# Reading a nanobody interface on a DUF86 domain protein, one variant at a time

A single glutamate, exposed in a loop between helices, stands out at this site: two framework residues of the binder converge on its negative charge. The target is a DUF86 domain-containing protein from Archaea, and the binder is a nanobody, a single antibody domain that makes contact mainly through three loops, CDR1 to CDR3. Every structure and every binding outcome described here was computed by a model; none was measured at the bench.

Target sequence: MAKGEKDKMIDADYLKGRIKEVRESIKELNKFVSKPFDMLTPYEKYAIRYQIIILAEALGSLCLHVAIEEFGYEANSYAECFKYMEEKGLLNTKELIKIVRLRNLLVHRYWIIDDLKIYEAIKEDFESVEELLKNIEERYGIR

Starting nanobody sequence: DVQLQASGGGSVQAGGSLRLSCVASQNISTFLAMGWYRQVPGSQRERVALIAYGRIKYAGSVEGRFTISRDNAKNSIYLQMNNLKPEDSAVYYCRAQLSDAYWGQGTQVTVSS

Modelled complex:
Amino acid sequence: MAKGEKDKMIDADYLKGRIKEVRESIKELNKFVSKPFDMLTPYEKYAIRYQIIILAEALGSLCLHVAIEEFGYEANSYAECFKYMEEKGLLNTKELIKIVRLRNLLVHRYWIIDDLKIYEAIKEDFESVEELLKNIEERYGIR
Amino acid sequence: DVQLQASGGGSVQAGGSLRLSCVASQNISTFLAMGWYRQVPGSQRERVALIAYGRIKYAGSVEGRFTISRDNAKNSIYLQMNNLKPEDSAVYYCRAQLSDAYWGQGTQVTVSS
């Protein structure tokens, strides 16, 4: 089963795991923002922050894998990778760049976190993310 | 930010061996990828070995001679270089991939005929 590794450089099981993580994170985020912001507990706000980090990490690692294994491109950041993937026609980067910016805020500039602005940013739909996941699933035969 | 410290370079005769080490400033079990790259002055940096995405990959020119390994307890990766050739002479760098990529400073490997 290791035969033909060059034709199967993409690791479908790895991608499947990342796709599952992305969908689970989106599901949790949608659950939190289905409640009005002023009804969220502090623990739910912390959970939103955590899920954004997980979502960005799963999307980034998925895109980095595809970029290097399909195209031989070694991006130096998630944002750079998303822009490259957009050039290849595999995704629309607008929503993905927003997710990475939120992740960077949470990791690097935690002292200026505004949970209301985060809530409002993730209340928008994740259609472009789901479109990416479907494109990847179709491209590599993942269910 | 992640700091990477590469070491273990030196001079050896052709056919000899060296072992490079790269120590990270934080837990490498969370890294998406780590690898070894080398550069000769005036040329682009080339990938020599990579641990990423559930796989290990080698450049064709070193396959069978070099072995990359990881020790999570020591936050380190290694490159065991056997049967060294003069064309393996280069500055060797380690790279770690998280959301951003990080590079160590290089360690010089010189293989004499």
């Amino acid at each position: 089963m290791a035969k033909g590794e060059k034709d199967k450089m993409i690791d479908a099981d790895y991608l499947k795991g990342r796709i599952k993580e992305v969908r689970e994170s989106i599901k949790e985020l949608n659950k939190f923002v289905s409640k009005p912001f002023d009804m969220l507990t502090p623990y739910e706000k912390y959970a939103i922050r955590y899920q954004i980090i997980i979502l960005a990490e799963a999307l980034g690692s998925l895109c980095l894998h595809v970029a290097i294994e399909e195209f031989g491109y070694e991006a130096n950041s998630y944002a750079e990778c998303f822009k490259y993937m957009e050039e290849k026609g595999l995704l629309n980067t607008k929503e993905l760049i927003k997710i990475v910016r939120l992740r960077n805020l949470l990791v690097h500039r935690y002292w200026i976190i505004d949970d209301l602005k985060i809530y409002e940013a993730i209340k928008e739909d994740f259609e472009s993310v789901e479109e990416l996941l479907k494109n990847i699933e179709e491209r590599y035969g993942i269910r | 930010d992640v700091q990477l410290q590469a070491s273990g370079g030196g001079s050896v005769q052709a056919g000899g061996s060296l072992r490079l080490s790269c120590v990270a400033s934080q837990n490498i079990s969370t890294f998406l990828a780590m690898g070894w790259y080398r550069q000769v002055p005036g040329s682009q940096r080339e990938r020599v070995a990579l641990i990423a995405y559930g796989r290990i990959k080698y450049a064709g020119s070193v396959e069978g001679r070099f072995t990359i390994s990881r020790d999570n307890a020591k936050n380190s990766i290694y490159l065991q270089m056997n049967n060294l050739k003069p064309e393996d002479s280069a500055v060797y760098y380690c790279r770690a991939q998280l959301s951003d990529a990080y590079w160590g400073q290089g360690t010089q490997v010189t293989v004499s005929s």

Numbering runs sequentially along each chain, not by an antibody scheme. The glutamate is the target's Glu74. In the starting model, the binder's Arg47 formed a salt bridge with it and the binder's Tyr37 a hydrogen bond. Next to it, the target's loop residues Ala75, Asn76 and Ser77 faced CDR3, where the binder's Ser99 and Ala101 made backbone-to-backbone hydrogen bonds with the target's Tyr78 and Asn76. The target's helices supplied a mixed surface of Tyr14, Ser61, Leu64, His65 and Ile68, bordered by the acidic Glu69. CDR1 and CDR2 lay over that surface. Each variant below is compared with the working design, meaning the best one up to that point.

1. The first variant combined L32A in CDR1 with S99M in CDR3. Leu32 had rested against the target's Ser61. Ser99 had shared a backbone hydrogen bond with Tyr78, packed against that residue, and hydrogen-bonded to Arg103 through its side chain. When L32A and S99M were introduced together, predicted binding to the target declined, and the starting design was kept. The model gave no placement of the new side chains that could be trusted. One plausible reading is that alanine was too small to replace leucine's contact, though the effect of methionine cannot be separated from it.

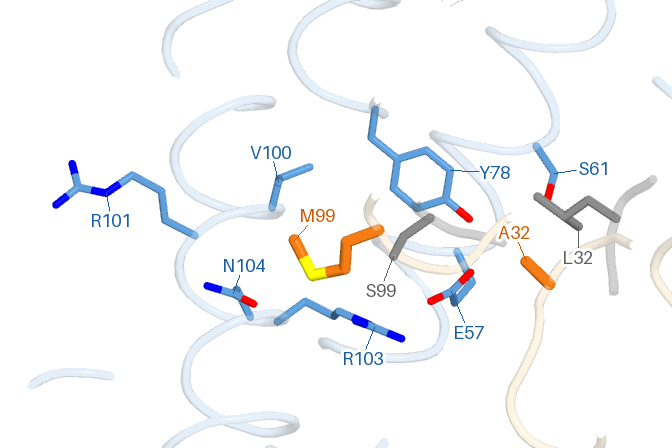
Close-up of L32A and S99M, with the old side chains in gray, the new ones in orange and target residues including Ser61, Tyr78 and Arg103 in blue. In every panel, a dashed line is a polar contact in that particular model; only those that persist from model to model count as bonds in the text.

2. The next variant carried L98I and A101V, both in CDR3. Leu98 had only grazed the target's Leu64 and Tyr78, while Ala101 had packed against Asn76 and paired with it backbone to backbone. Summed up in a word, the predicted effect of this pair was "worse", and the working design did not change. No reliable new contacts could be read from the model. Valine's extra bulk beside Asn76 may have been unwelcome, but the two mutations were not tested apart.

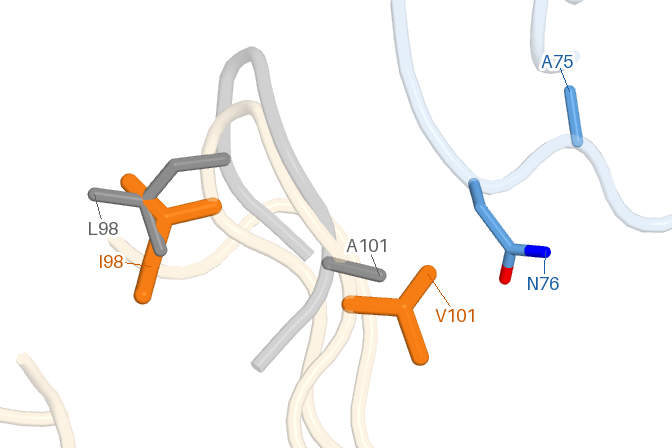
Close-up of L98I and A101V beside the target's Ala75 and Asn76.

3. Here L98A was joined by D100T. Both positions sat at the margin of the contact: Leu98 near the target's Leu64 and Tyr78, Asp100 near Asn76 and Ser77, neither pressing firmly on anything. What this variant did to predicted binding, relative to the working design, was reduce it, so neither mutation was carried forward. The new side chains could not be placed with confidence. Contacts this light do not explain the loss, although alanine did remove much of leucine's greasy surface.

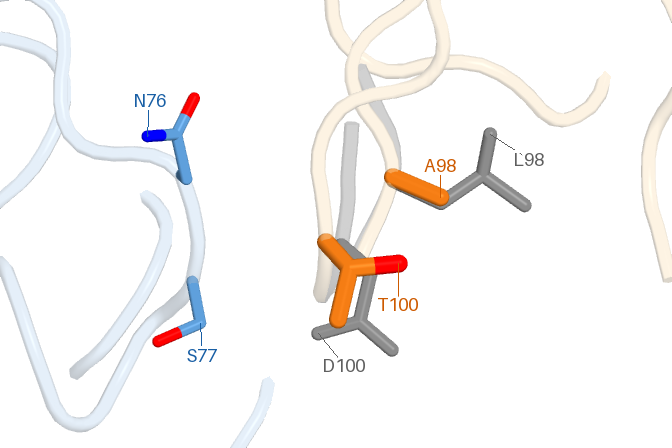
Close-up of L98A and D100T beside the target's Asn76 and Ser77.

4. Three mutations came together in this variant: L32Y in CDR1, and S99A and D100N in CDR3. Leu32 still rested on Ser61; Ser99 held its backbone bond to Tyr78 and its side-chain bond to Arg103; Asp100 skirted Asn76 and Ser77. Relative to the working design, the triple variant was predicted to bind better, and it became the new working design. Tyr32 now spread over Tyr14, Leu64, His65 and Ile68 of the target. Ala99 gave up the bond to Arg103 but kept the backbone bond and the packing on Tyr78. Asn100 stayed peripheral, and the binder's Arg95 gained a salt bridge with Glu74. The broader aromatic contact of Tyr32 probably helped, though no single mutation can be given the credit.

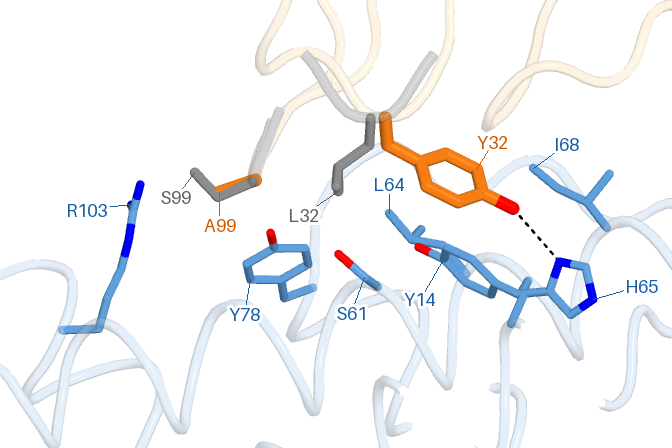
Close-up of L32Y and S99A, with target residues including Tyr14, Leu64, His65, Tyr78 and Arg103.

5. Two CDR2 mutations followed, Y53V and K57R. Tyr53 had packed on the target's Tyr14. Lys57 had formed a salt bridge with Glu69 and a side-chain hydrogen bond to the backbone of Asp7. The model classed the pair as affinity-enhancing, and both were carried forward. Val53 still packed on Tyr14, and Arg57 kept the salt bridge with Glu69 while losing the bond to Asp7. Elsewhere, Tyr32 gained a hydrogen bond to the backbone of His65, and Arg95 lost its salt bridge with Glu74. Arginine suits an acidic neighbor as lysine does, but that explains why the contact survived, not why the prediction improved.

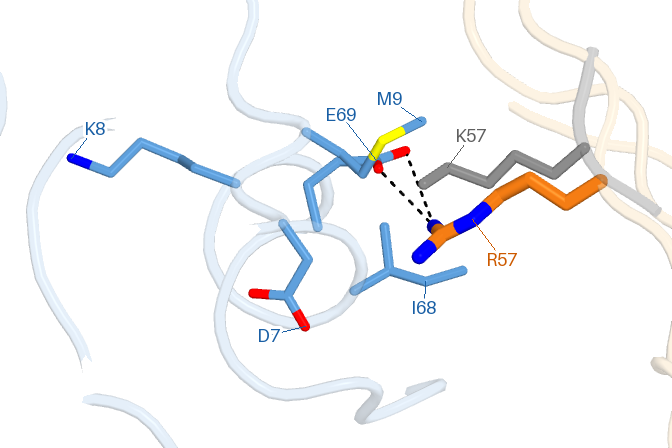
Close-up of K57R, with the target's Asp7, Lys8, Met9, Ile68 and Glu69.

6. This variant paired R95P with N100G in CDR3. The side chain of Arg95 had been hydrogen-bonded to the backbone of Ala75 and to Asn76, and Asn100 had sat lightly beside Asn76 and Ser77. When the two mutations were introduced into the working design, predicted binding declined sharply, and the earlier design was retained. The model offered no dependable position for either new residue. Proline has no polar side chain with which to replace arginine's hydrogen bonds, which is a likely part of the loss.

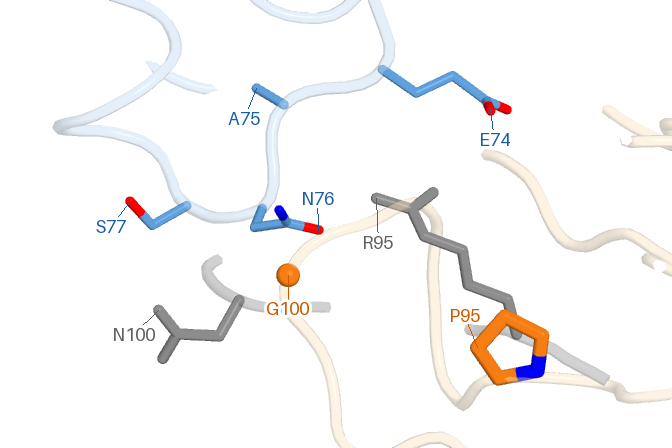
Close-up of R95P and N100G laid onto the earlier design's pose, with the target's Glu74, Ala75, Asn76 and Ser77.

7. R55M in CDR2 was combined with R95V in CDR3. Arg55 had reached the backbone of Met9 with a hydrogen bond and formed a salt bridge with the target's Asp11, while Arg95 had bonded to the Ala75 backbone and to Asn76. In a word, the predicted result was "worse", and by a large margin, so the working design stood. The replacements could not be located reliably. Both removed a positive charge from a polar setting, which probably accounts for some of the decline, but the share belonging to each is unknown.

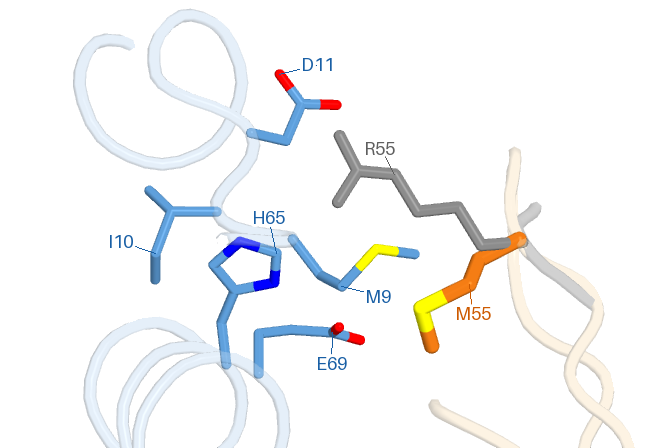
Close-up of R55M laid onto the earlier design's pose, with target residues including Met9, Asp11, His65 and Glu69.

8. The next pair was Y32I in CDR1 and R55H in CDR2. Tyr32 had packed on Tyr14, Leu64 and His65 and hydrogen-bonded to His65, including its backbone. Arg55 had held Asp11 and the backbone of Met9. What this variant did to predicted binding was reduce it greatly, and neither mutation was kept. No trustworthy contacts emerged for the new side chains. Isoleucine is greasy but cannot hydrogen-bond through its side chain, so the lost polar contacts at position 32 may have mattered; R55H may have contributed as well.

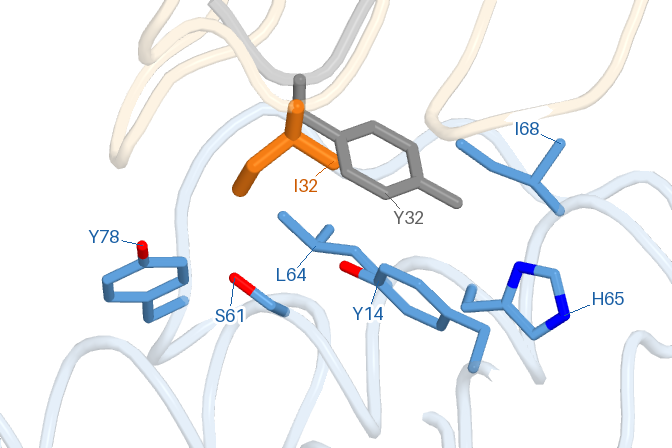
Close-up of Y32I, with target residues including Tyr14, Ser61, Leu64, His65 and Tyr78.

9. R95K and A101L were introduced together in CDR3. Arg95 had contacted the backbone of Ala75 and also Asn76 through hydrogen bonds, and Ala101 had packed on Asn76 while pairing with its backbone. Relative to the working design, this variant was predicted to bind far worse, and it was set aside. Neither new side chain had a placement worth interpreting. Lysine preserved the charge at position 95, so charge alone evidently did not protect the design; leucine's greater size at position 101 is one possible cause.

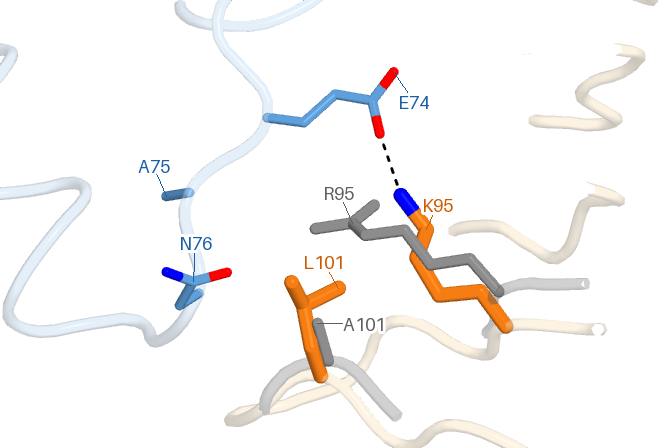
Close-up of R95K and A101L, with the target's Glu74, Ala75 and Asn76.

10. Y32F and A99P came next. Tyr32 had combined packing on Tyr14, Leu64 and His65 with hydrogen bonds to His65. Ala99 had packed on Tyr78 and shared a backbone hydrogen bond with it. The model classed this variant as strongly affinity-reducing, and the working design remained in place. The new arrangement was too uncertain to describe. Phenylalanine keeps tyrosine's ring but lacks its hydroxyl, so lost hydrogen bonding is a reasonable suspect, with the proline at position 99 an equally open one.

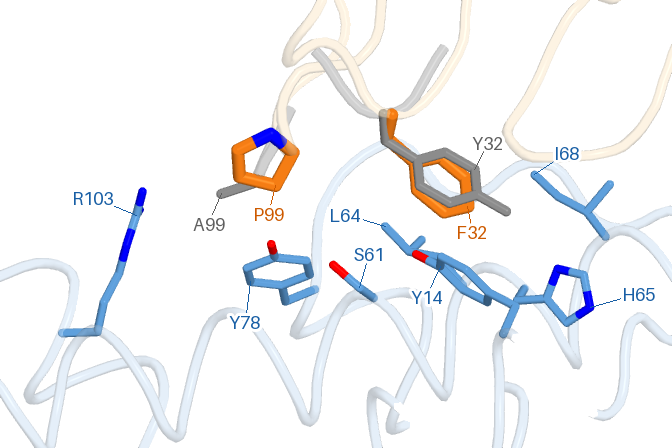
Close-up of Y32F and A99P, with target residues including Tyr14, Leu64, His65, Tyr78 and Arg103.

11. Two CDR2 residues changed here, by L50F and R55Y. Leu50 had lightly brushed Ile68 and Glu74. Arg55 had bonded to the backbone of Met9 and paired with Asp11. When these mutations entered the working design, predicted binding fell steeply, and they were not carried forward. Phe50 packed on Ile68, and Tyr55 turned up against His65 and Glu69, with a hydrogen bond to Glu69. The contacts to Met9 and Asp11 were gone. Tyrosine carries no positive charge to pair with Asp11, which may explain part of the fall.

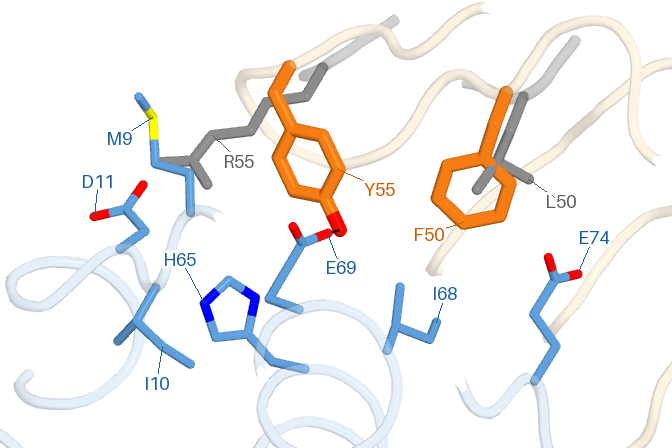
Close-up of L50F and R55Y, with target residues including Met9, Asp11, His65, Ile68 and Glu69.

12. This variant carried R55H in CDR2 with Q97V and N100S in CDR3. Arg55 still held Asp11 and the Met9 backbone, Gln97 packed on the target's Leu64, and Asn100 lay near Asn76 and Ser77. Summed up, the predicted outcome was "much worse", and the working design was unchanged. The model did not settle on believable positions for the new residues. Histidine is shorter than arginine and less reliably charged, so it may have replaced it poorly, but three simultaneous mutations leave the cause unresolved.

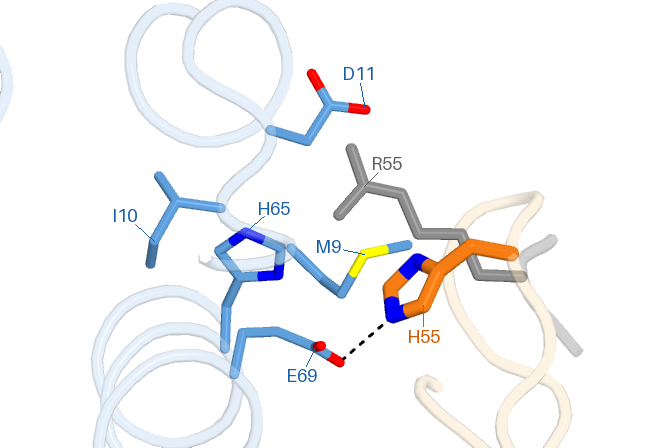
Close-up of R55H, with the target's Met9, Ile10, Asp11, His65 and Glu69.

13. Y32H was paired with N100D, which restored the starting residue at position 100. Tyr32 had packed on Tyr14, Leu64 and His65 with hydrogen bonds to His65, and Asn100 had touched Asn76 and Ser77 only lightly. What this variant did to predicted binding, relative to the working design, was improve it, and both mutations were adopted. His32 hydrogen-bonded to Ser61 and Tyr78 and packed on those two residues and Leu64. Asp100 remained peripheral, while Val53 gained packing on His65. Histidine's ring is both aromatic and polar, which plausibly suits this mixed patch, though N100D was not tested separately.

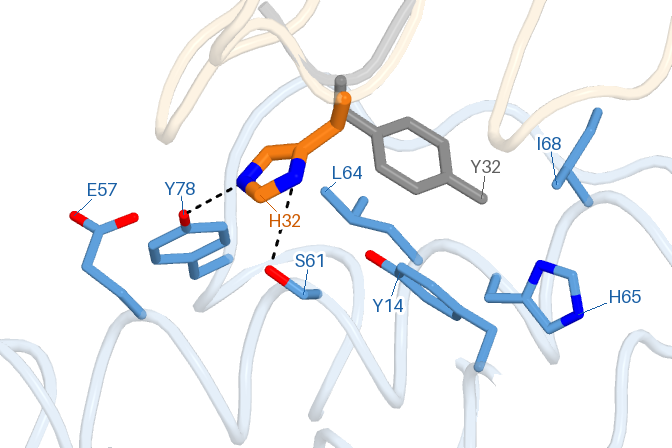
Close-up of Y32H, with target residues including Ser61, Leu64, His65 and Tyr78.

14. V53F, L98N and A99Y were combined. Val53 had packed on Tyr14 and His65, Leu98 had grazed Leu64 and Tyr78, and Ala99 had kept its backbone bond and packing with Tyr78. Relative to the working design, the triple variant was predicted to bind far worse and was dropped. Phe53 covered Tyr14, Leu64 and His65, and Tyr99 packed on Glu57, Tyr78 and Arg103, but the backbone bond at position 99 vanished. His32 lost its bond to Ser61 and its packing on Leu64 and Tyr78. The added bulk at positions 53 and 99 probably disturbed neighboring contacts that had been worth more.

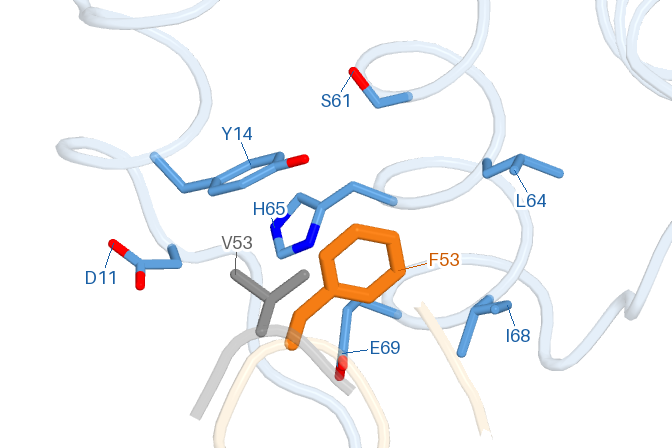
Close-up of V53F, with target residues including Tyr14, Leu64, His65 and Ile68.

15. The next three mutations were R55L, L98I and D100Y. Arg55 now packed on Met9 and hydrogen-bonded to its backbone, Leu98 touched Leu64 and Tyr78 lightly, and Asp100 sat close to Asn76 and Ser77. The model classed the combination as heavily affinity-reducing, so the working design was kept. Leu55 moved onto Ile68, Tyr100 packed on Ser77, and Ile98 remained marginal. Val53 lost its contact with His65. Leucine's side chain cannot form the hydrogen bond that arginine made to Met9, a likely contributor.

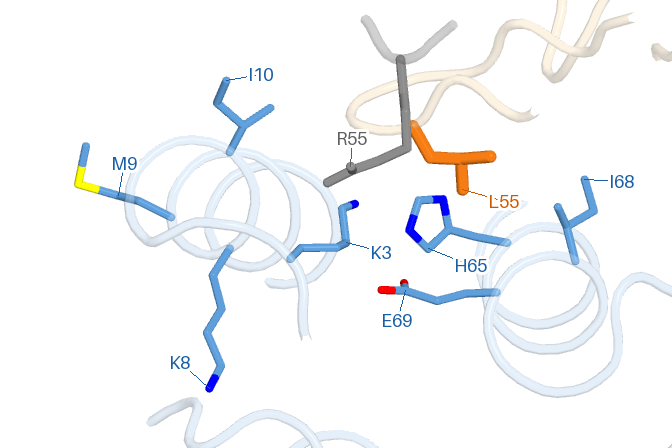
Close-up of R55L, with target residues including Lys8, Met9, His65, Ile68 and Glu69.

16. L50I and R57L altered two CDR2 positions. Leu50 had packed on Ile68, while Arg57 had packed on Met9 and formed the salt bridge with Glu69. When this pair was introduced, predicted binding dropped by a large margin, and neither mutation was retained. Ile50 packed on Glu74 instead of Ile68, and Leu57 came only loosely near Ile68 and Gly72. Arg55 gained packing on Glu69, but the salt bridge was not replaced. Losing a positive charge opposite an acidic residue is the most direct explanation, though L50I may also have played a part.

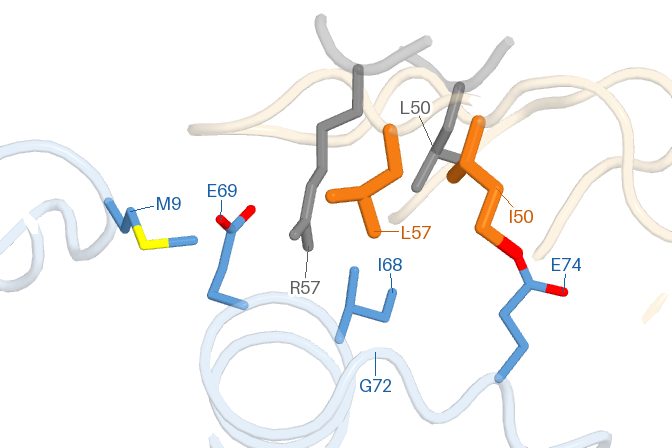
Close-up of L50I and R57L, with the target's Met9, Ile68, Glu69, Gly72 and Glu74.

17. This variant brought together L98I, A99R and A101P in CDR3. Leu98 had grazed Leu64 and Tyr78, and Ala99 and Ala101 had packed on Tyr78 and Asn76 respectively, each with a backbone hydrogen bond. In a word, the prediction was "worse", and the working design stayed as it was. The whole binder shifted. Arg99 formed a salt bridge with Glu57 but lay close to the like-charged Arg103, and both backbone bonds disappeared. His32 also lost its contacts with Tyr78, while Arg47 and Leu50 found some new ones. Repulsion between the two arginines may have offset the new salt bridge.

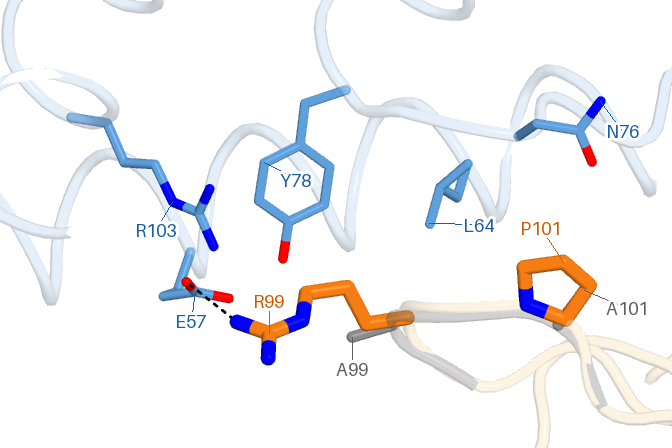
Close-up of A99R and A101P, with the old binder laid onto the new pose and target residues including Glu57, Asn76, Tyr78 and Arg103.

The best design overall was therefore the one that emerged with Y32H and N100D. It differs from the start by L32H, Y53V, K57R and S99A, and it was predicted to bind far better than the starting nanobody. The model's confidence in its interface was only moderate.

Final nanobody sequence: DVQLQASGGGSVQAGGSLRLSCVASQNISTFHAMGWYRQVPGSQRERVALIAVGRIRYAGSVEGRFTISRDNAKNSIYLQMNNLKPEDSAVYYCRAQLADAYWGQGTQVTVSS

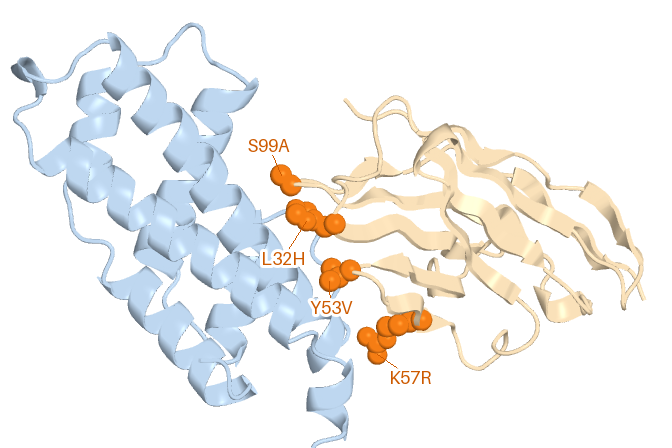
The whole final complex, with the target in pale blue, the binder in pale orange and the side chains that differ from the start shown as orange spheres.

The predictions favor a binder that answers this target's acidic edge with arginine and its mixed helical surface with a polar aromatic residue. Arg47 and Tyr37 were never varied, but they met Glu74 in the final model and are sensible to keep. At position 57, a positive charge facing Glu69 is favored. Arg55 and Arg95 also look worth preserving: every variant that replaced either was predicted to be far worse, although other mutations were always present.

At position 32, tyrosine and then histidine appeared in improved designs, while alanine, isoleucine and phenylalanine appeared in poorer ones, which points toward an aromatic ring with hydrogen-bonding ability. Valine at position 53 is favored over phenylalanine, again with some doubt because of accompanying changes. Leu50, Gln97 and Leu98 are best left alone on present evidence, even though Leu98 makes only light contact.

In CDR3, alanine at positions 99 and 101 leaves room for the backbone pairing with Tyr78 and Asn76. Larger residues or proline there always coincided with poorer predictions. Position 100 accepted aspartate or asparagine, but none of the other residues tested belonged to an improved design. The main things to avoid are bulk along that backbone pairing, loss of the arginines, and a new positive charge near Arg103.